# Fitting a nanobody to an Arm DNA-binding domain

How can a binder cover a surface where oily side chains lie among charged ones? Burying hydrocarbon is usually favourable, but a charge stripped of water needs a partner. That is the problem posed by the helices, strands and loops of this site, on an Arm DNA-binding domain-containing protein from Sphingomonadaceae. All structures and binding effects here are computed, and only experiments could confirm them.

The target sequence, possibly one domain of the protein: MVLTDTAIRNAKPADKPYKVTDSQGLYLLVNPRGSKLWRIKYRIDGVERKLSLGAYPEITLAEARAARDVKRRSKGTPDRRRRGTPFSDNMMLVC

The starting nanobody: DVQLQASGGGSVQAGGSLRLSCVASQNISSLIDMGWYRQVPGSQRERVALIDSVGTNYAGSVEGRFTISRDNAKNSIYLQMNNLKPEDSAVYYCRALRFREYWGQGTQVTVSS

Numbering runs sequentially along each chain, without an antibody numbering scheme. Each step makes one or more swaps in the template, meaning the best design so far. CDR1, CDR2 and CDR3 are the nanobody's binding loops.

## CDR3 and CDR1 against the helix and strand

In CDR3, the binder's F99 rests on target I59, E63 and A67, while R100 only grazes target V70. Would you expect F99→M with R100→L to destabilise the complex?

Yes, it is predicted to be far less stable, and the template stays. The variant finds no reliable binding pose. Flexible methionine may be a poor substitute for the ring, but either swap could be responsible.

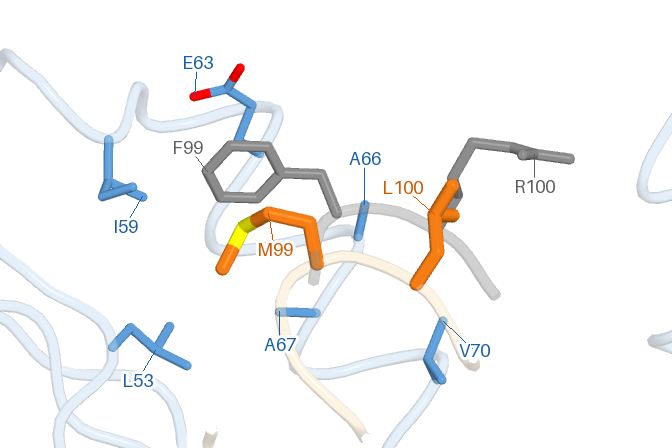
F99→M and R100→L with target I59, E63, A67 and V70, showing old side chains in gray, new ones in orange and target residues in blue. Throughout, dashed lines are the polar contacts of just the one model drawn; only those that persist from model to model count as bonds in the text.

The binder's I32, in CDR1, lies against target L51 and L53, and E101, in CDR3, skims target V70 and S74. If I32→F and E101→I went in, would the complex be more or less stable?

More stable, by prediction, and this pair enters the template. F32 keeps both leucines and adds target I59 and A67, while I101 settles against V70 and S74. The pose shifts at some cost: binder D52 loses its hydrogen bond to target Y42, V54 leaves target R49 and L51, and R95 approaches the like charge of target K71. Better hydrophobic coverage probably outweighs this, although the step cannot divide the credit between the swaps.

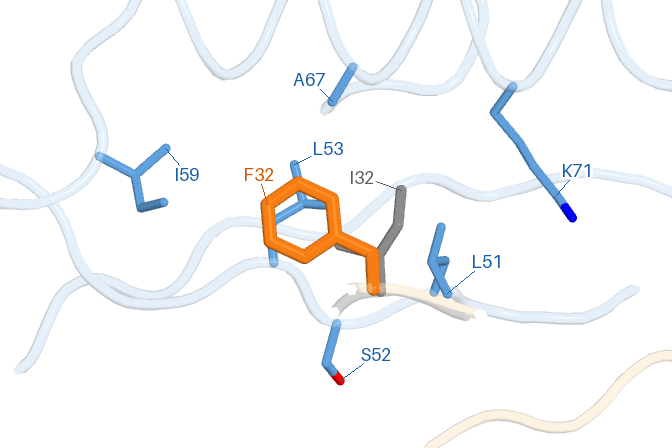
I32→F with target L51, L53, I59 and A67.

The binder's F32 now spans target L51, L53, I59 and A67, and L97, in CDR3, leans on target V70 and K71. If F32→P and L97→F were the only differences from the template, would binding remain the same?

No, predicted binding falls sharply, and neither swap is kept. No dependable pose emerges. Proline could remove packing and distort CDR1, or phenylalanine could crowd the helix, or both.

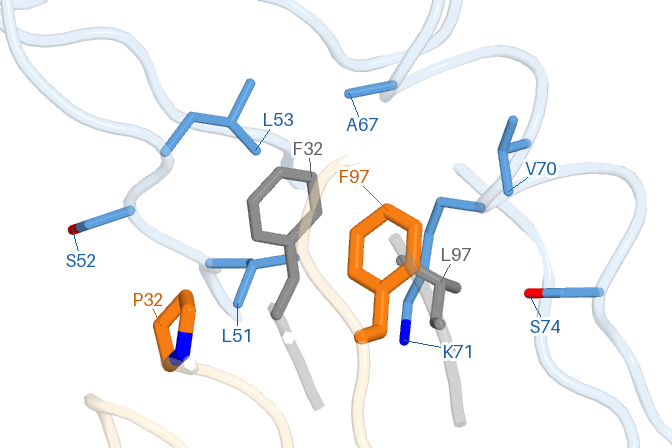
L97→F and F32→P with target L51, L53, A67, V70 and K71.

## Positions around target L51

The binder's D52, in CDR2, sits against target L51. Would you expect D52→N to destabilise the complex?

Yes, the model makes it less stable, so D52 stays. Asparagine still touches L51, but the backbone hydrogen bond from binder T56 to target R49 disappears. Since the two side chains are similar in shape, the carboxylate may help position CDR2 or complement nearby positive charge.

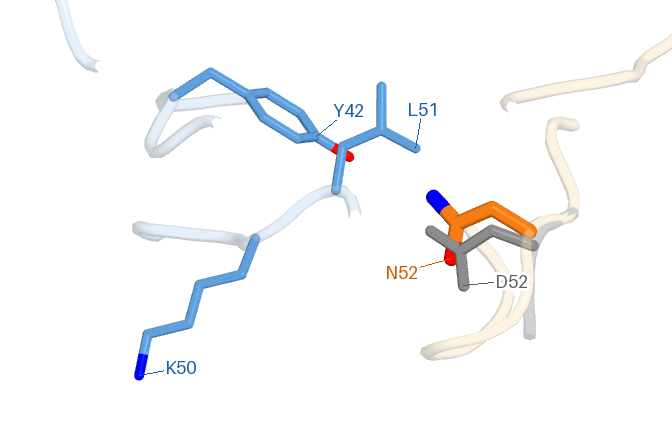
D52→N with target Y42, K50 and L51.

Besides D52 on target L51, the binder has R98, in CDR3, just brushing target A67. With D52→S and R98→I, would the complex be more or less stable?

Much less stable, according to the prediction, and both are discarded. The binder has no convincing placement. Losing the aspartate may again matter, but the effect of R98→I cannot be separated from it.

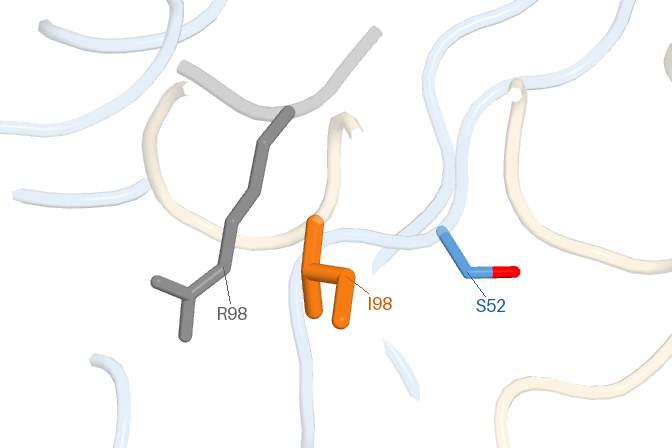
R98→I with target S52.

The binder's F32 contacts target L51, L53, I59 and A67. If the reversal F32→I were the only difference, would binding remain the same?

No, it is computed to drop steeply, so F32 remains. The pose moves, and isoleucine holds L51, L53 and A67 but misses I59. This isolates position 32 and suggests that the larger, flat ring fills the space between strand and helix better.

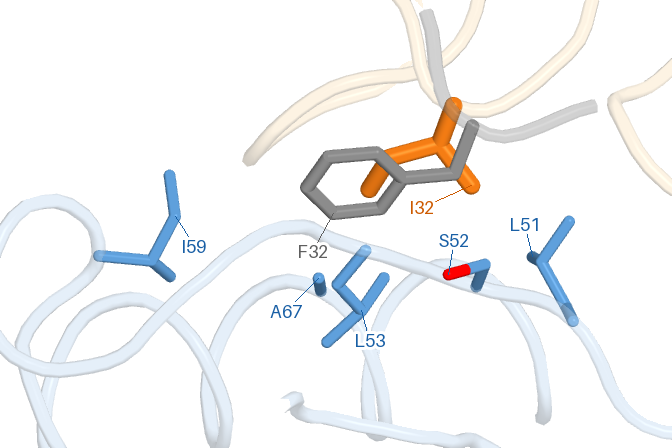
F32→I with target L51, L53, I59 and A67.

The binder's D52 touches target L51, and F99 covers target I59 and E63. Would you expect D52→F with F99→N to destabilise the complex?

Yes, severely in the prediction, and the template is unchanged. No pose can be assigned with confidence. A bulky ring replaces a small acid in one place, while a polar amide replaces a packing ring in another. Either could plausibly disrupt the fit.

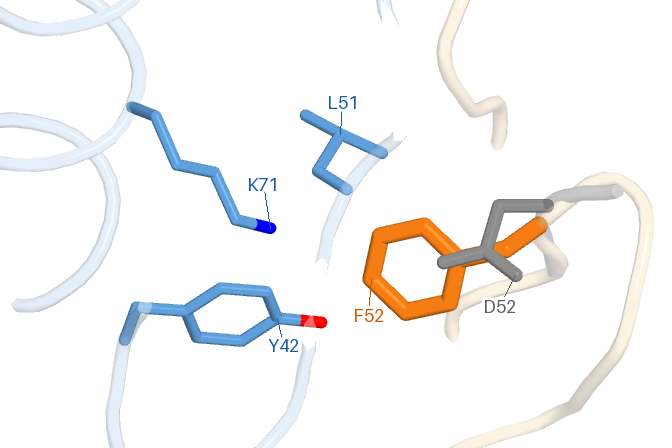
D52→F, laid onto the template's pose, with target Y42, L51 and K71.

If F32→L replaced the binder's ring on target L51, L53, I59 and A67, would the complex be more or less stable?

Less stable in the model, though the loss is smaller than with isoleucine, and F32 is retained. In a shifted pose, leucine keeps L51, L53 and A67 and trades I59 for target I40. Binder D52 regains its hydrogen bond to target Y42. Hydrophobic character alone seems insufficient here, with size and shape also counting.

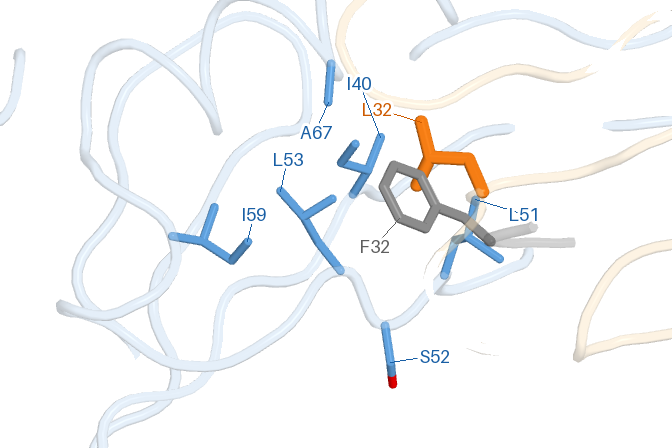
F32→L with target I40, L51, L53, I59 and A67.

## The target strand and its neighbouring patch

The binder's V54, in CDR2, makes only glancing contact with target K50. If V54→E were the only difference, would binding remain the same?

No, it is predicted to increase, and E54 joins the template. Glutamate lies along K50 and hydrogen-bonds to target S52. Its length and polar tip probably use a spot that valine could hardly reach. The negative charge may also suit these basic surroundings, although no salt bridge appears.

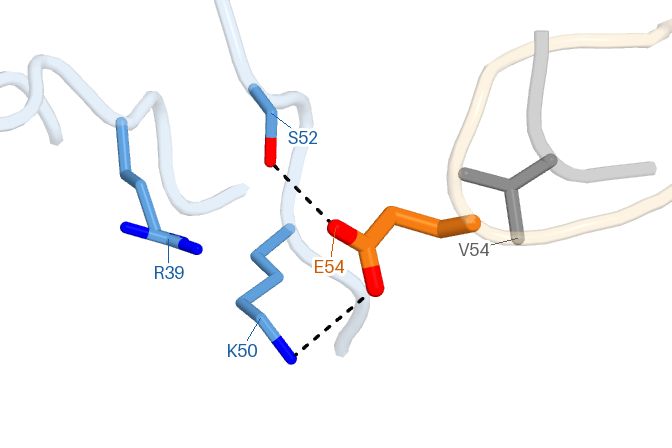
V54→E with target R39, K50 and S52.

With E54 in place, binder F32 still meets target L51, L53, I59 and A67. Would you expect F32→I to destabilise this complex?

Yes, the computed loss is large, and the swap is dropped. Isoleucine again misses I59 as the pose shifts, and E54 loses its bond to target S52. The binder gains hydrogen bonds from D52 to target Y42 and from N57 to target D45, and E54 meets target R49. These gains apparently cannot make up for the ring.

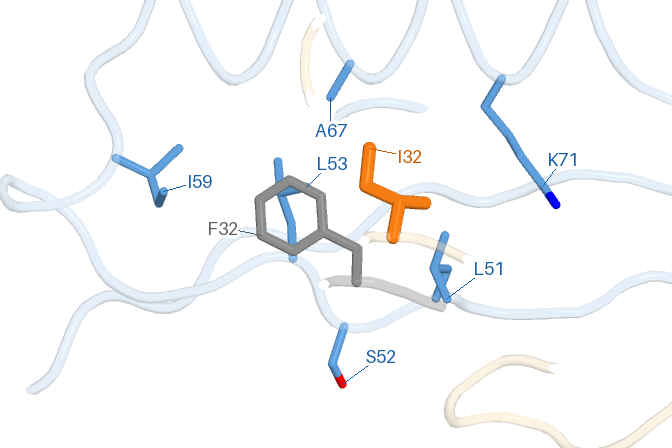
F32→I with target L51, L53, I59, A67 and K71.

Alongside F32 on that same patch, the binder's I101 rests on target V70 and S74. If F32→L and I101→E went in together, would the complex be more or less stable?

Far less stable, the model suggests, so the template holds. In the altered pose, L32 touches target I40, L51 and K71, while E101 hardly reaches V70 and S74. Binder D52 recovers its bond to target Y42, but E54 loses its bond to target S52. The setback exceeds that of F32→L alone, hinting that I101 contributes, though that comparison involves different templates.

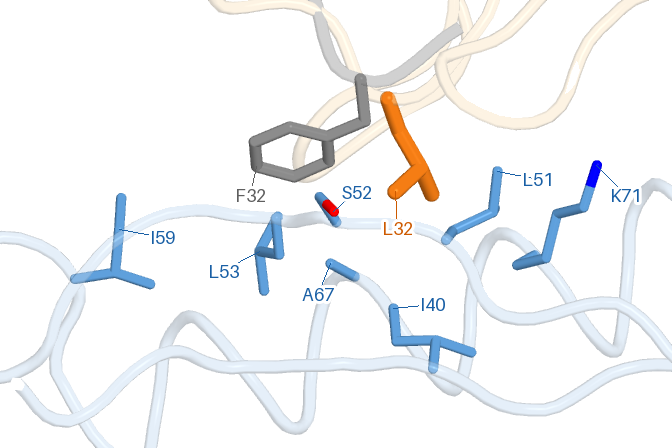
F32→L with target I40, L51, L53 and K71.

## The CDR3 rim and CDR2

The binder's R100 has only a faint contact with target V70. If R100→K were the only difference, would binding remain the same?

Yes, predicted binding is about the same, and R100 stays. Lysine grazes V70 just as arginine does. A peripheral position probably has little reason to prefer one long, positive side chain over another.

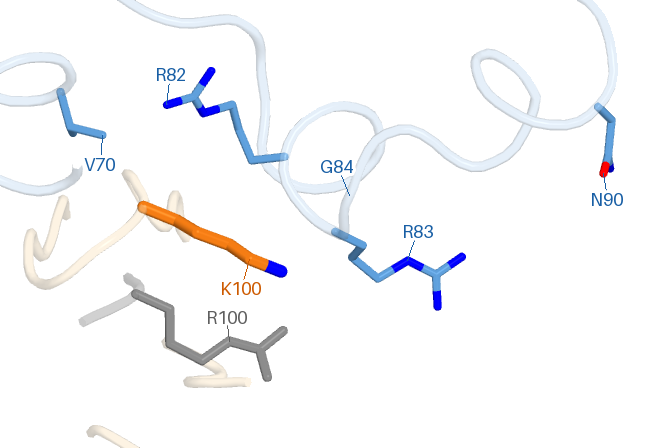
R100→K with target V70, R82 and R83.

With binder D52 against target L51 and R100 at the edge of target V70, would you expect D52→V with R100→Q to destabilise the complex?

Yes, it is expected to be much less stable, and neither swap is adopted. The pose changes, leaving V52 off L51 and only brushing target Y42. Q100 still skims V70, and binder L50 picks up target I44. Every replacement of D52 removes its charge and fares worse, which fits a role for the acid, but only D52→N tests it alone.

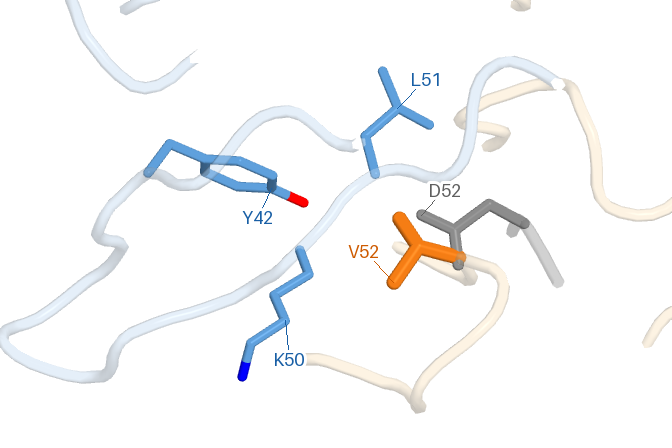
D52→V with target Y42, K50 and L51.

## Around target K71 and S52

The binder's D33, in CDR1, forms a salt bridge with target K71. If D33→N went in, would the complex be more or less stable?

Far less stable by computation, so the swap is rejected. The bridge vanishes, the pose shifts, and asparagine merely brushes target L51. Because the shape changes so little, the missing negative charge is the likely cause.

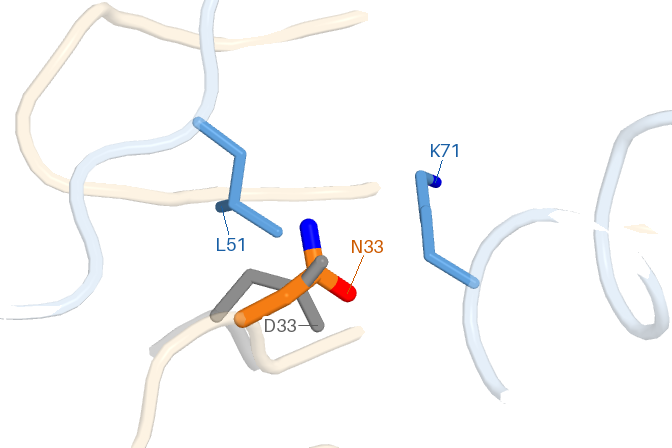
D33→N with target L51 and K71.

If D33→E, at that same salt bridge to target K71, were the only difference, would binding remain the same?

No, modelled binding increases, and E33 goes into the template. Glutamate makes the same bridge, so the contacts alone do not explain the gain. Its extra methylene may let the charges meet with less strain.

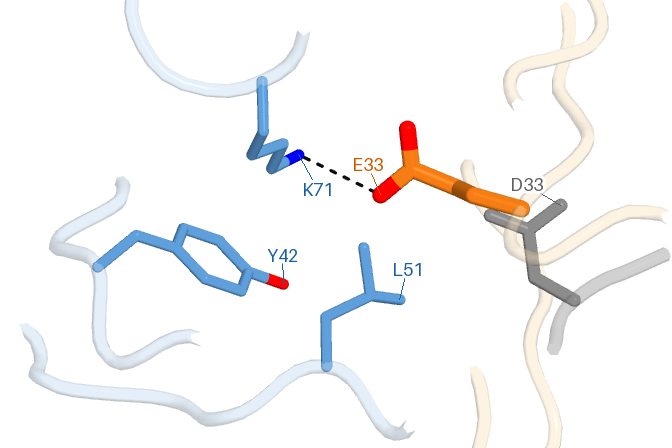
D33→E with target Y42, L51 and K71.

The binder's S53, in CDR2, lightly touches target S52. Would you expect S53→D to destabilise the complex?

No, predicted stability stays about the same, and S53 is kept. The pose shifts, and aspartate makes no lasting contact with the target. An added acid seems to offer little without a partner.

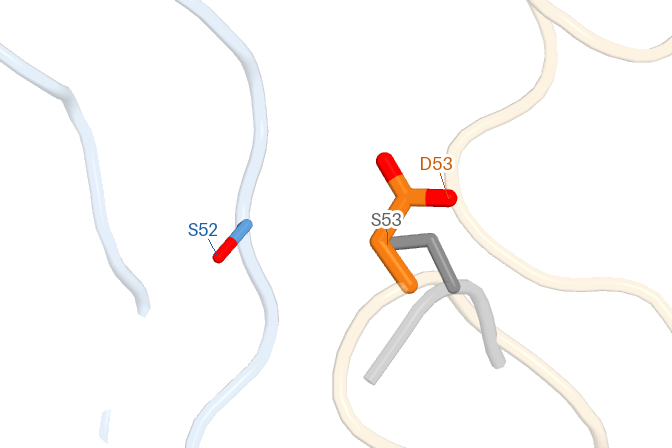
S53→D with target S52.

## What this target wants from a binder

The best design carries I32→F, D33→E, V54→E and E101→I. It is predicted to bind far better than the start, with a confidently modelled interface.

Its sequence: DVQLQASGGGSVQAGGSLRLSCVASQNISSLFEMGWYRQVPGSQRERVALIDSEGTNYAGSVEGRFTISRDNAKNSIYLQMNNLKPEDSAVYYCRALRFRIYWGQGTQVTVSS

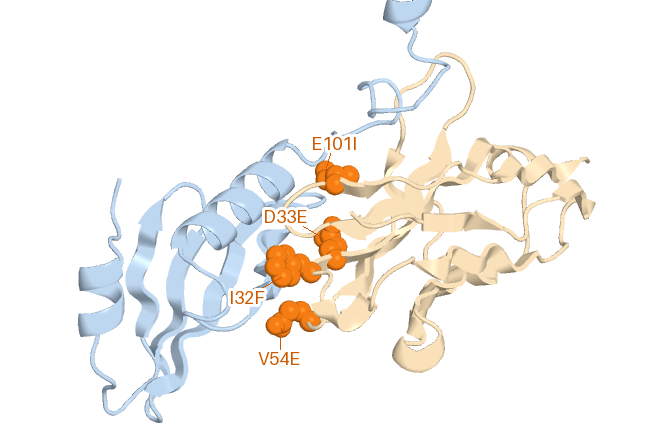
The final complex, with the target in pale blue, the binder in pale orange and side chains that differ from the start as orange spheres.

The predictions favor an aromatic ring at binder position 32, against target L51, L53 and A67. Its contact with target I59 is absent from the final model, so overall fit may matter more than that one contact. CDR3 extends the hydrophobic cover, with L97 on target V70 and K71, F99 on target I59 and E63, and I101 on target V70 and S74. These CDR3 assignments are less certain, because each position changes only alongside another.

They also favor well-placed acids in the binder: glutamate at 33 for target K71, glutamate at 54 for target K50 and S52, and aspartate at 52 beside target L51. Untested supporting contacts include binder R47 bridging to target D45, N57 on target I44, R95 bonding to the backbone of target S74, and R45 and W103 on target P78.

The changes to avoid, on these predictions, are smaller aliphatic side chains at binder position 32 and loss of the charge at 33 or 52. At the rim, lysine at 100 and aspartate at 53 appear tolerated but bring no clear gain.